Q: The target is a STAS/SEC14 domain-containing protein from Flavobacteriaceae: MTNRSTSHYNLIFFDSFVIAEAHENSVVTPEVVNENLKLVFDHFNGKEFTLISHRKYNYSLDLNVYTLKLIKKLRGIAIVSTDSGMKEKAALEQLAFHGSFAFFENLEDAKRWAGSMVTSKA

The starting binder is a nanobody: QVQLQQSGGGLVQAGGSLRLSCAASGRTLSRLSVGWFRQAPGKEREFVGGIGRGGSGWTYADSVRGRFTISRDDAKATVYLQMNSLKPEDTAVYYCATTDDLALFEYEDAYEIWGQGTQVTVSS

Computed backbone of the complex, before any changes:
């Protein structure tokens, strides 16, 4: 487990997935997402992984992030939130993403899902 | 021990809708995650989508996202698969299954109790 903090995210790296947590009150633009995805893809260096978006706070996301080239390289995304507004927004995000997509209220469930996706591929 | 009874299904033209039901007997579904699978003729069974215990999560296979929706009615001990914008490729036997695991697994080995299967046929 390796931690990295950027201006907009905490990134927590595991062997087959990364947990990205936006800082409180961050406005997550496509440019911010692209910069952080470069770091993530550099970290994994060609190894397969899943992205977990852990939304602990109010989270504003421009849906145009789903047009980014690096987003289209992601195998899967899990959204983690206990907020009912985030649950509804995740359903809209699913429609914009072509990879595996899941929503969870519990971070540990998302970690197990993310891990099983890479293991089953092998 | 829970037993699953499936209903719904049948023949529908492409572009149509169907709703499948998966009703539990013997105990409640509220503590169980439910997965839907399908098997087309001559193909391996594949995951369609899942809904977490108490409605705590969801996931859908890429081939059905945006068209299929899973819902649960714990008071009736029933889970539904709403299928919209049906395509001939959706023709298959559909199965519901349950697990008491906390995560939504896309692999049939994670599921312990299975329904009997419901045929869905989509004509062009």
């Amino acid at each position: 487990m390796t931690n990295r903090s950027t201006s907009h995210y905490n990134l927590i790296f595991f062997d087959s997935f990364v947990i990205a947590e936006a800082h409180e009150n961050s406005v997550v633009t496509p440019e911010v997402v692209n910069e952080n995805l470069k770091l993530v893809f550099d970290h994994f260096n060609g190894k397969e992984f899943t992205l977990i978006s852990h939304r602990k706070y109010n989270y504003s996301l421009d849906l145009n992030v789903y047009t980014l080239k690096l987003i289209k390289k992601l195998r899967g995304i899990a959204i983690v939130s206990t907020d009912s507004g985030m649950k509804e927004k995740a359903a809209l995000e699913q429609l914009a993403f072509h990879g595996s997509f899941a929503f969870f209220e519990n971070l540990e469930d998302a970690k197990r899902w993310a891990g099983s996706m890479v293991t089953s591929k092998a | 021990q829970v037993q699953l009874q499936q209903s719904g299904g049948g023949l529908v033209q492409a572009g149509g809708s169907l709703r499948l039901s998966c009703a539990a007997s013997g105990r409640t579904l509220s503590r169980l995650s439910v997965g839907w699978f399908r098997q087309a003729p001559g193909k391996e069974r594949e995951f369609v989508g899942g809904i977490g215990r108490g409605g705590s999560g969801w996931t859908y296979a890429d081939s059905v996202r945006g068209r299929f929706t899973i819902s649960r009615d714990d008071a009736k001990a029933t889970v539904y698969l709403q299928m919209n914008s049906l395509k001939p490729e959706d023709t298959a036997v559909y199965y519901c299954a349950t697990t008491d695991d906390l995560a939504l697994f896309e692999y049939e080995d994670a599921y312990e109790i299975w329904g009997q299967g419901t045929q869905v046929t989509v004509s062009s």

Where do they meet?

A: The site spans the target's strand from Ser100 to Phe104, adjoining loop residues, and helical stretches bearing Lys87 to Leu95 and Asp109 to Met117. All structures and binding effects here are computed, not measured. Numbering is sequential along each chain, with no antibody scheme. Every swap is in the binder, made on the best design so far, called the template.

Q: The binder's Asp101, in CDR3, forms a salt bridge with target Arg112. Where does Asp101Tyr stand against the template?

A: Far behind in predicted binding. The mutant has no reliable placement, plausibly because a neutral ring cannot replace the charge pairing.

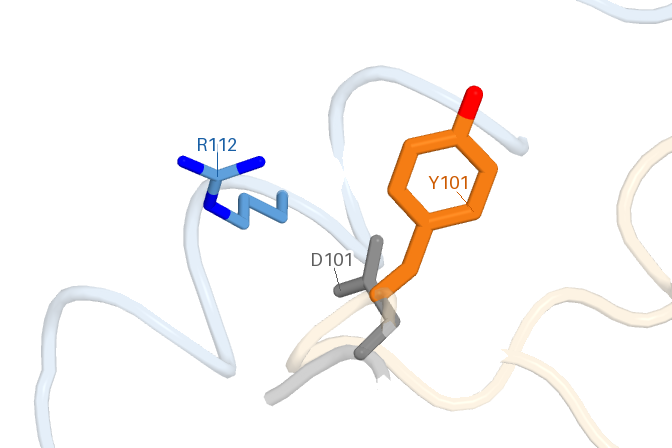
Asp101Tyr is shown beside target Arg112, with the old side chain gray, the new one orange and the target blue. These views use one predicted model apiece and draw its polar contacts as dashes; a bond that most other predictions lack is treated as absent in the text.

Q: Ala103 in CDR3 rests against target Arg112. Is Ala103Glu worse at binding?

A: Yes, it is predicted to be far worse, with no clear binding mode. An acid might seem to suit arginine, but space may be tight, and target Asp109 could repel it.

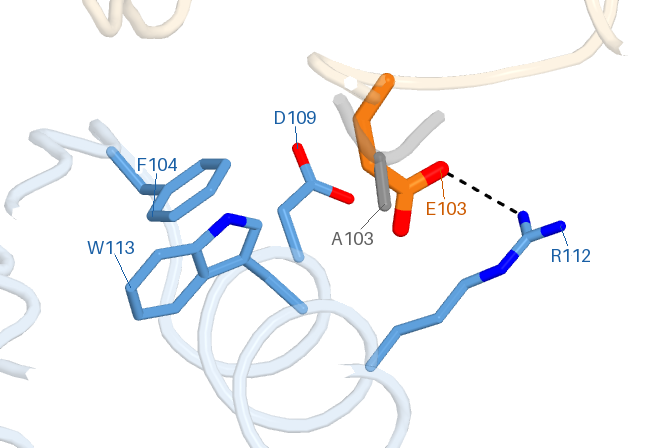
Ala103Glu is shown with target Phe104, Asp109, Arg112 and Trp113.

Q: Ser56 in CDR2 lies against target Glu105, their backbones hydrogen-bonded. Does Ser56Tyr, together with Ala103Gly beside target Arg112, hold the target more firmly?

A: No, much less firmly in the prediction, and its position is uncertain. Tyrosine may crowd CDR2, or glycine may loosen CDR3, but their effects cannot be separated.

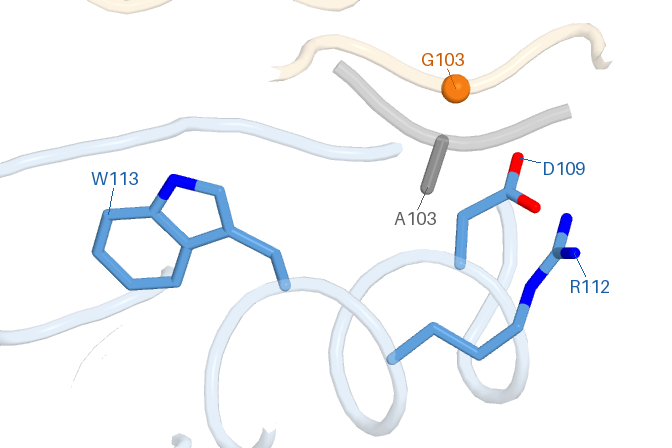
Ala103Gly is laid onto the earlier design's pose beside target Asp109, Arg112 and Trp113.

Q: Gly57 in CDR2 only grazes target Phe103 and Phe104. How does Gly57Trp compare when paired with Ser56Val at the target's Glu105 contact?

A: The pair falls far behind in modelled binding, without a dependable pose. A large ring and a branched neighbor may obstruct the close approach that backbone pairing needs.

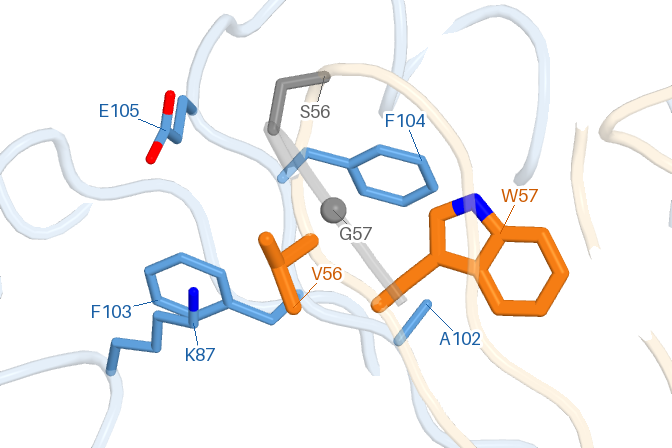
Gly57Trp and Ser56Val are shown with target Lys87 and Ala102 through Glu105.

Q: Phe105 in CDR3 has no lasting target contact. Is Phe105Lys worse than the template?

A: Yes, predicted binding is worse, and the mutant cannot be placed with confidence. The ring may support the loop's shape in a way that flexible, charged lysine cannot.

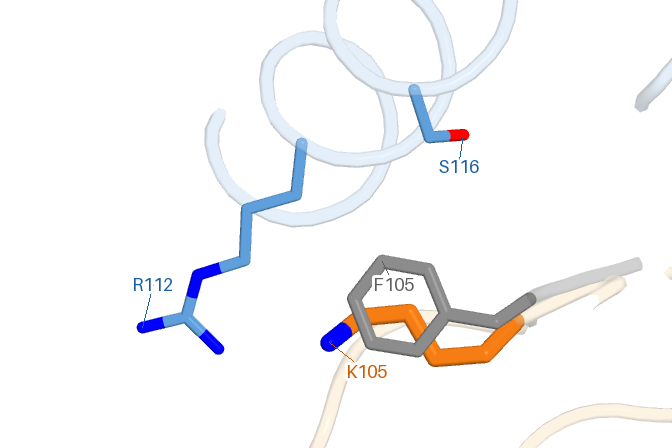
Phe105Lys is shown with target Arg112 and Ser116.

Q: Does Asp101Thr, replacing the acid paired with target Arg112, give a firmer hold?

A: No, the expected hold is far weaker, with no trustworthy pose. Small threonine and large tyrosine both lose, which suggests that the missing charge matters more than size.

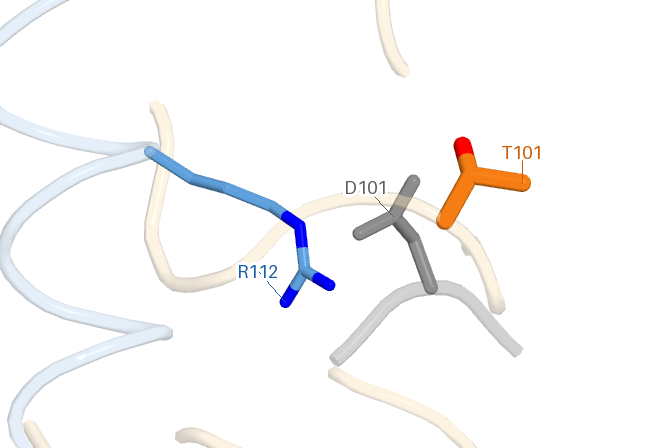
Asp101Thr is shown beside target Arg112.

Q: Where does Ser56Leu alone stand, replacing the serine against target Glu105?

A: Far behind the template in computed binding, and its placement is unresolved. This mutant isolates position 56: although the hydrogen bond uses the backbone, a bulky, oily side chain may disturb its geometry.

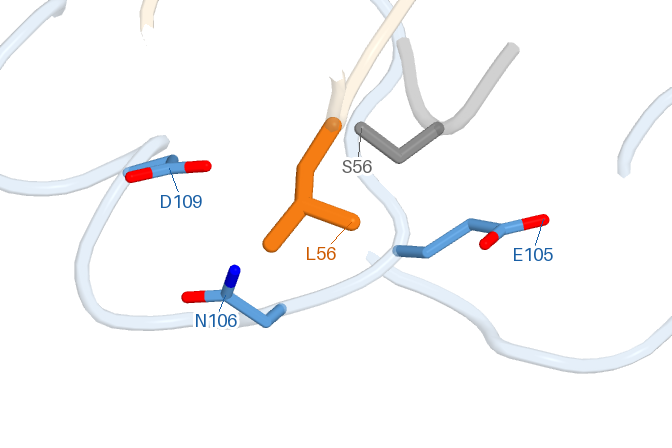
Ser56Leu is shown with target Glu105, Asn106 and Asp109.

Q: Phe105Trp keeps a ring at that CDR3 position, which has no steady partner. Is it worse?

A: Yes, it is predicted to bind worse, so the starting design remains the template. No convincing pose emerges. With lysine also losing, phenylalanine's particular size and shape may matter.

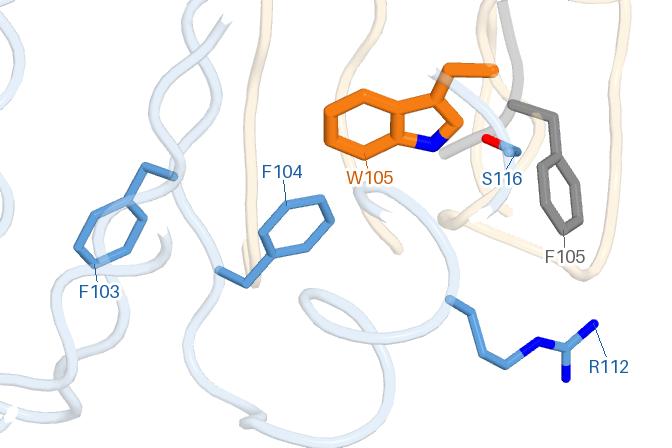
Phe105Trp is shown with target Phe103, Phe104, Arg112 and Ser116.

Q: The binder's Gly57 brushes target Phe103 and Phe104, while its Ala110 makes no sustained contact. Do Gly57Ala and Ala110Leu together bind more firmly?

A: Yes, far more firmly by prediction, and this mutant becomes the template. Ala57 settles against target Phe104, and the binder's Leu104 gains contact with target Arg112. Leu110 has no steady partner. The added methyl at 57 plausibly fills a small gap and stiffens CDR2, though neither swap can take sole credit.

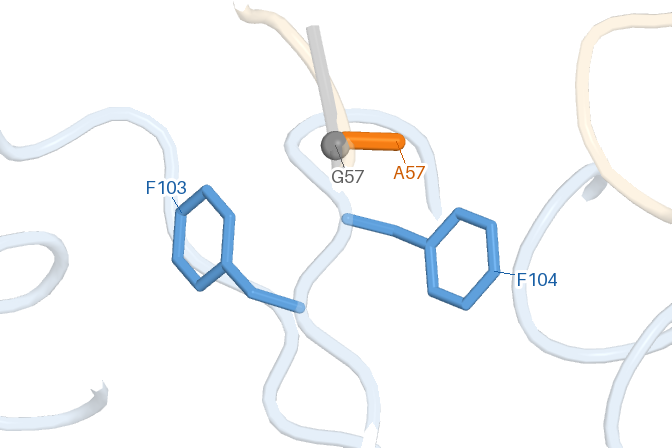
Gly57Ala is shown with target Phe103 and Phe104.

Q: Tyr107 in CDR3 leans on target Ser116 and hydrogen-bonds to its backbone. Where does Tyr107Arg stand?

A: Ahead in predicted binding, so it joins the template. Arg107 keeps no consistent contact with the target, so the contacts do not explain the gain.

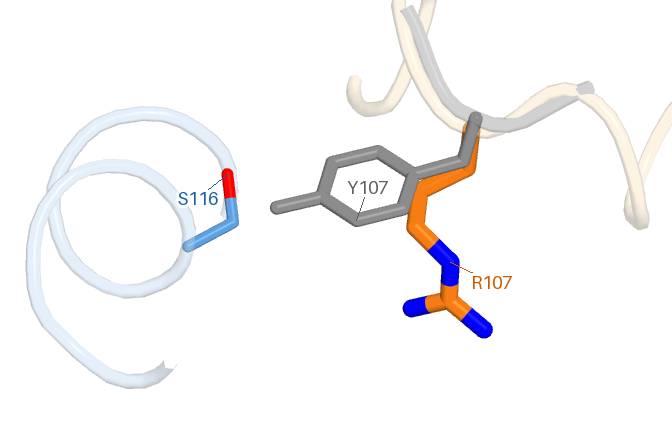
Tyr107Arg is shown beside target Ser116.

Q: Trp58 in CDR2 nestles among target Ala90, Ala91, Gln94, Phe101 and Phe103, pairing backbones with Phe103. Is Trp58Phe worse?

A: Yes, modelled binding is far worse. Phe58 keeps the backbone bond but no longer reaches target Gln94 or Phe101. The binder's Leu104 also parts from target Arg112, and its Phe105 loses a contact the template makes with target Phe104. The smaller ring probably underfills the space between helix and strand.

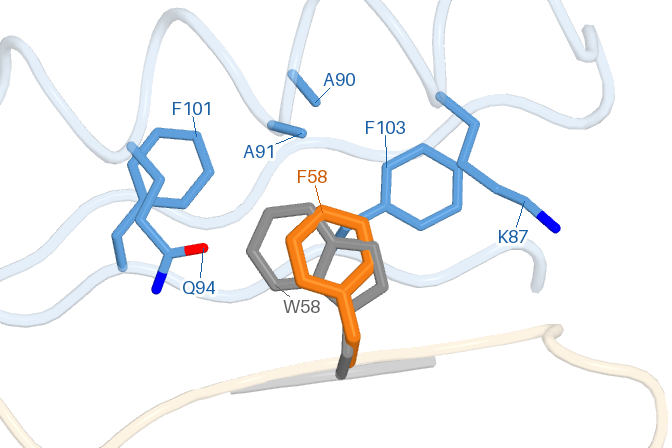
Trp58Phe is shown with target Lys87, Ala90, Ala91, Gln94, Phe101 and Phe103.

Q: The binder's Ser56 pairs with target Glu105, and its Ala57 touches target Phe104. Does Ser56Tyr with Ala57Val tighten the hold?

A: No, the predicted hold is much looser, and the binder shifts. Tyr56 lies against target Lys87 and pairs backbones with Phe103, while Val57 meets target Ala102, Phe104 and Trp113. Trp58 now bonds to the target's Phe101 backbone and leaves Ala90 and Ala91, and Gly55 loses its bond to target Lys87. The added bulk seems to push CDR2 along the strand, and the new contacts apparently do not compensate.

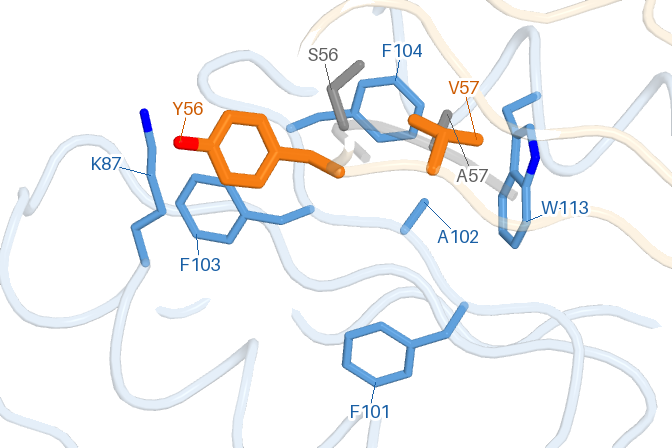
Ser56Tyr and Ala57Val are shown near target Lys87, Phe101 through Phe104 and Trp113, with the old binder laid onto the new pose.

Q: Gly55 in CDR2 makes a backbone hydrogen bond to target Lys87. How does Gly55Asp compare with the template?

A: It comes out ahead in computed binding and is carried forward. Asp55 keeps that bond and adds a salt bridge to the same lysine. The attraction probably outweighs repulsion from nearby target Glu105.

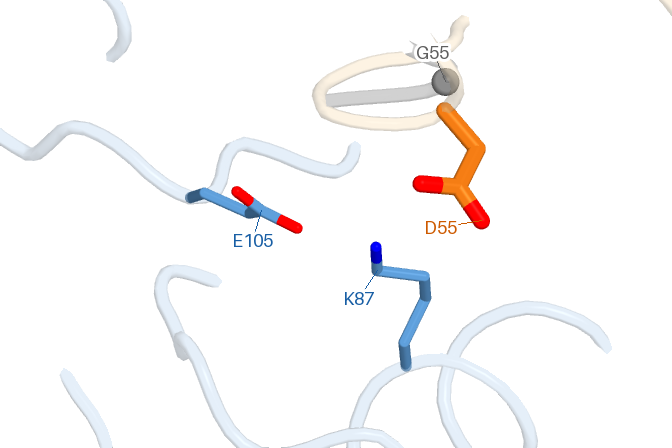
Gly55Asp is shown with target Lys87 and Glu105.

Q: In this template, the binder's Ala103 sits against target Asp109. Is Ala103Thr worse?

A: Yes, it is expected to bind far worse. Yet Thr103 touches target Phe104 and Asp109 and hydrogen-bonds to Arg112, so the contacts alone do not explain the loss. Taken with the glutamate mutant, it suggests that there is little room beyond a methyl group.

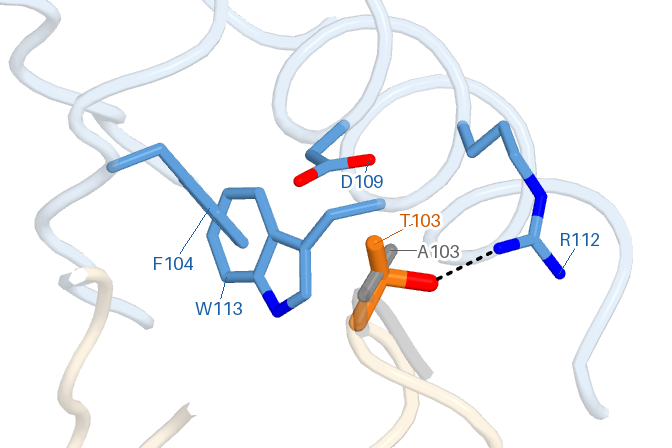
Ala103Thr is shown with target Phe104, Asp109, Arg112 and Trp113.

Q: The binder's Asp55 pairs with target Lys87, while its Leu102 skims target Phe104 and Asp109. Do Asp55Leu and Leu102Val bind more firmly?

A: No, far less firmly in the prediction. Leu55 retains the backbone bond but loses the salt bridge, and Val102 rests on target Asp109. The lost charge is a likely cause, given the Gly55Asp result, but valine may contribute.

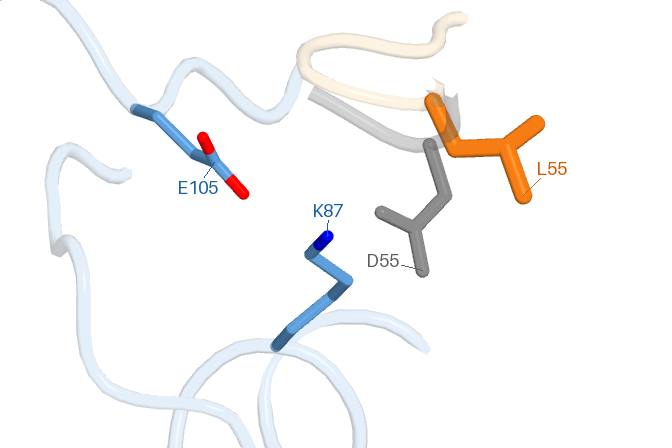
Asp55Leu is shown with target Lys87 and Glu105.

Q: The binder's Arg107 has no regular partner on the target. Where does Arg107Asn stand?

A: Far behind in predicted binding. Asn107 also lacks a partner, and the binder's framework Arg65 loses its hydrogen bond to the backbone of target Gly99. Arginine's length or charge may help indirectly, which would fit its advantage over tyrosine too, but the mechanism is unclear.

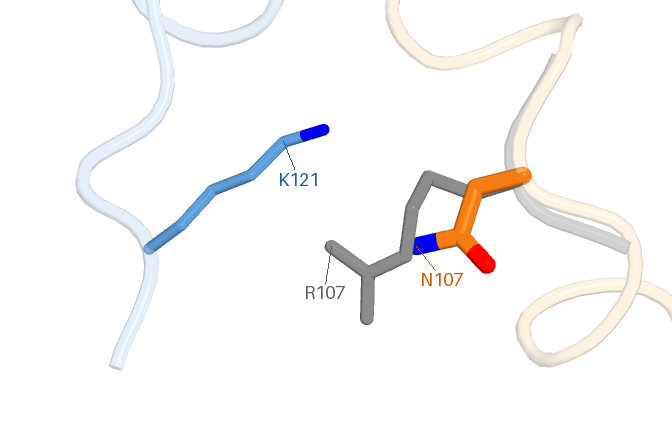
Arg107Asn is shown with target Lys121.

Q: Leu104 in CDR3 now only lightly touches target Arg112, Trp113 and Ser116. Is Leu104Pro worse?

A: Yes, far worse in modelled binding, with no reliable pose. Proline restricts the backbone and removes its amide hydrogen, so it may distort the loop carrying the binder's Asp101 and Ala103.

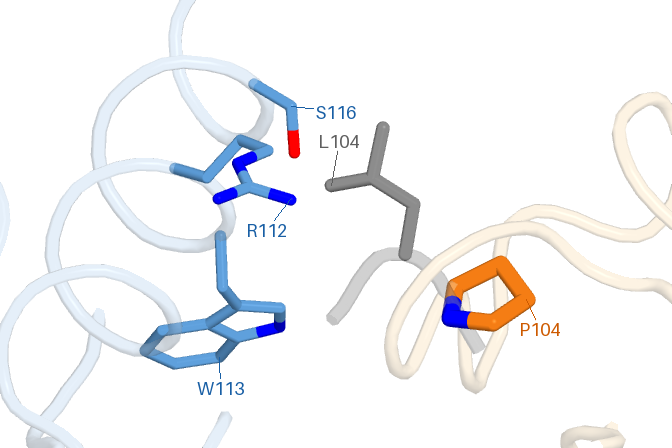
Leu104Pro is shown with target Arg112, Trp113 and Ser116.

Q: Which design is best overall?

A: The template carrying Gly55Asp, Gly57Ala, Tyr107Arg and Ala110Leu. It is predicted to bind far better than the start, and its interface is modelled with confidence.

Its sequence is: QVQLQQSGGGLVQAGGSLRLSCAASGRTLSRLSVGWFRQAPGKEREFVGGIGRGDSAWTYADSVRGRFTISRDDAKATVYLQMNSLKPEDTAVYYCATTDDLALFEREDLYEIWGQGTQVTVSS

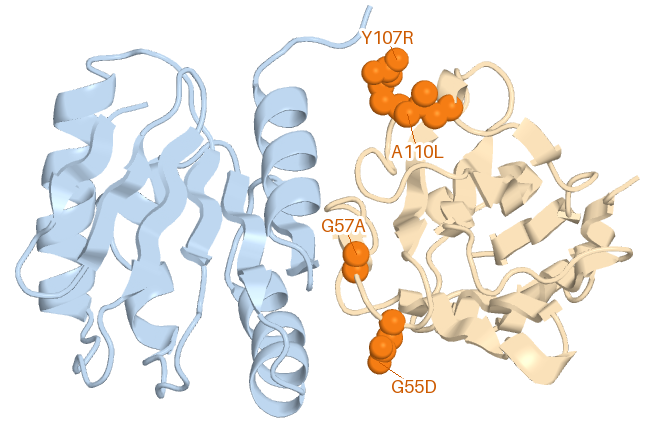
The whole final complex is shown with the target pale blue, the binder pale orange and the side chains that differ from the start as orange spheres.

Q: What does this target want from a binder?

A: The predictions favor a CDR2 lying closely along the target's strand, with backbone bonds from Ser56 to target Glu105 and from Trp58 to target Phe103. They favor an acid at 55 for target Lys87, small residues at 56 and 57, and tryptophan's broad ring at 58 between helix and strand. The binder's Thr59 and Arg65 add hydrogen bonds to the target's backbone, though no swap tests them.

In CDR3, they favor an acid at 101 for target Arg112, alanine at 103 against target Asp109, and phenylalanine at 105 against target Phe104. The untested Glu106 hydrogen-bonds to target Trp113, and arginine is preferred at 107 for reasons the contacts leave open.

The changes they disfavor are adding bulk at binder positions 56, 57 or 103, shrinking the ring at 58, removing the acid at 55 or 101, and putting proline at 104. Here a close fit and well-placed charges appear to count for more than extra contacts.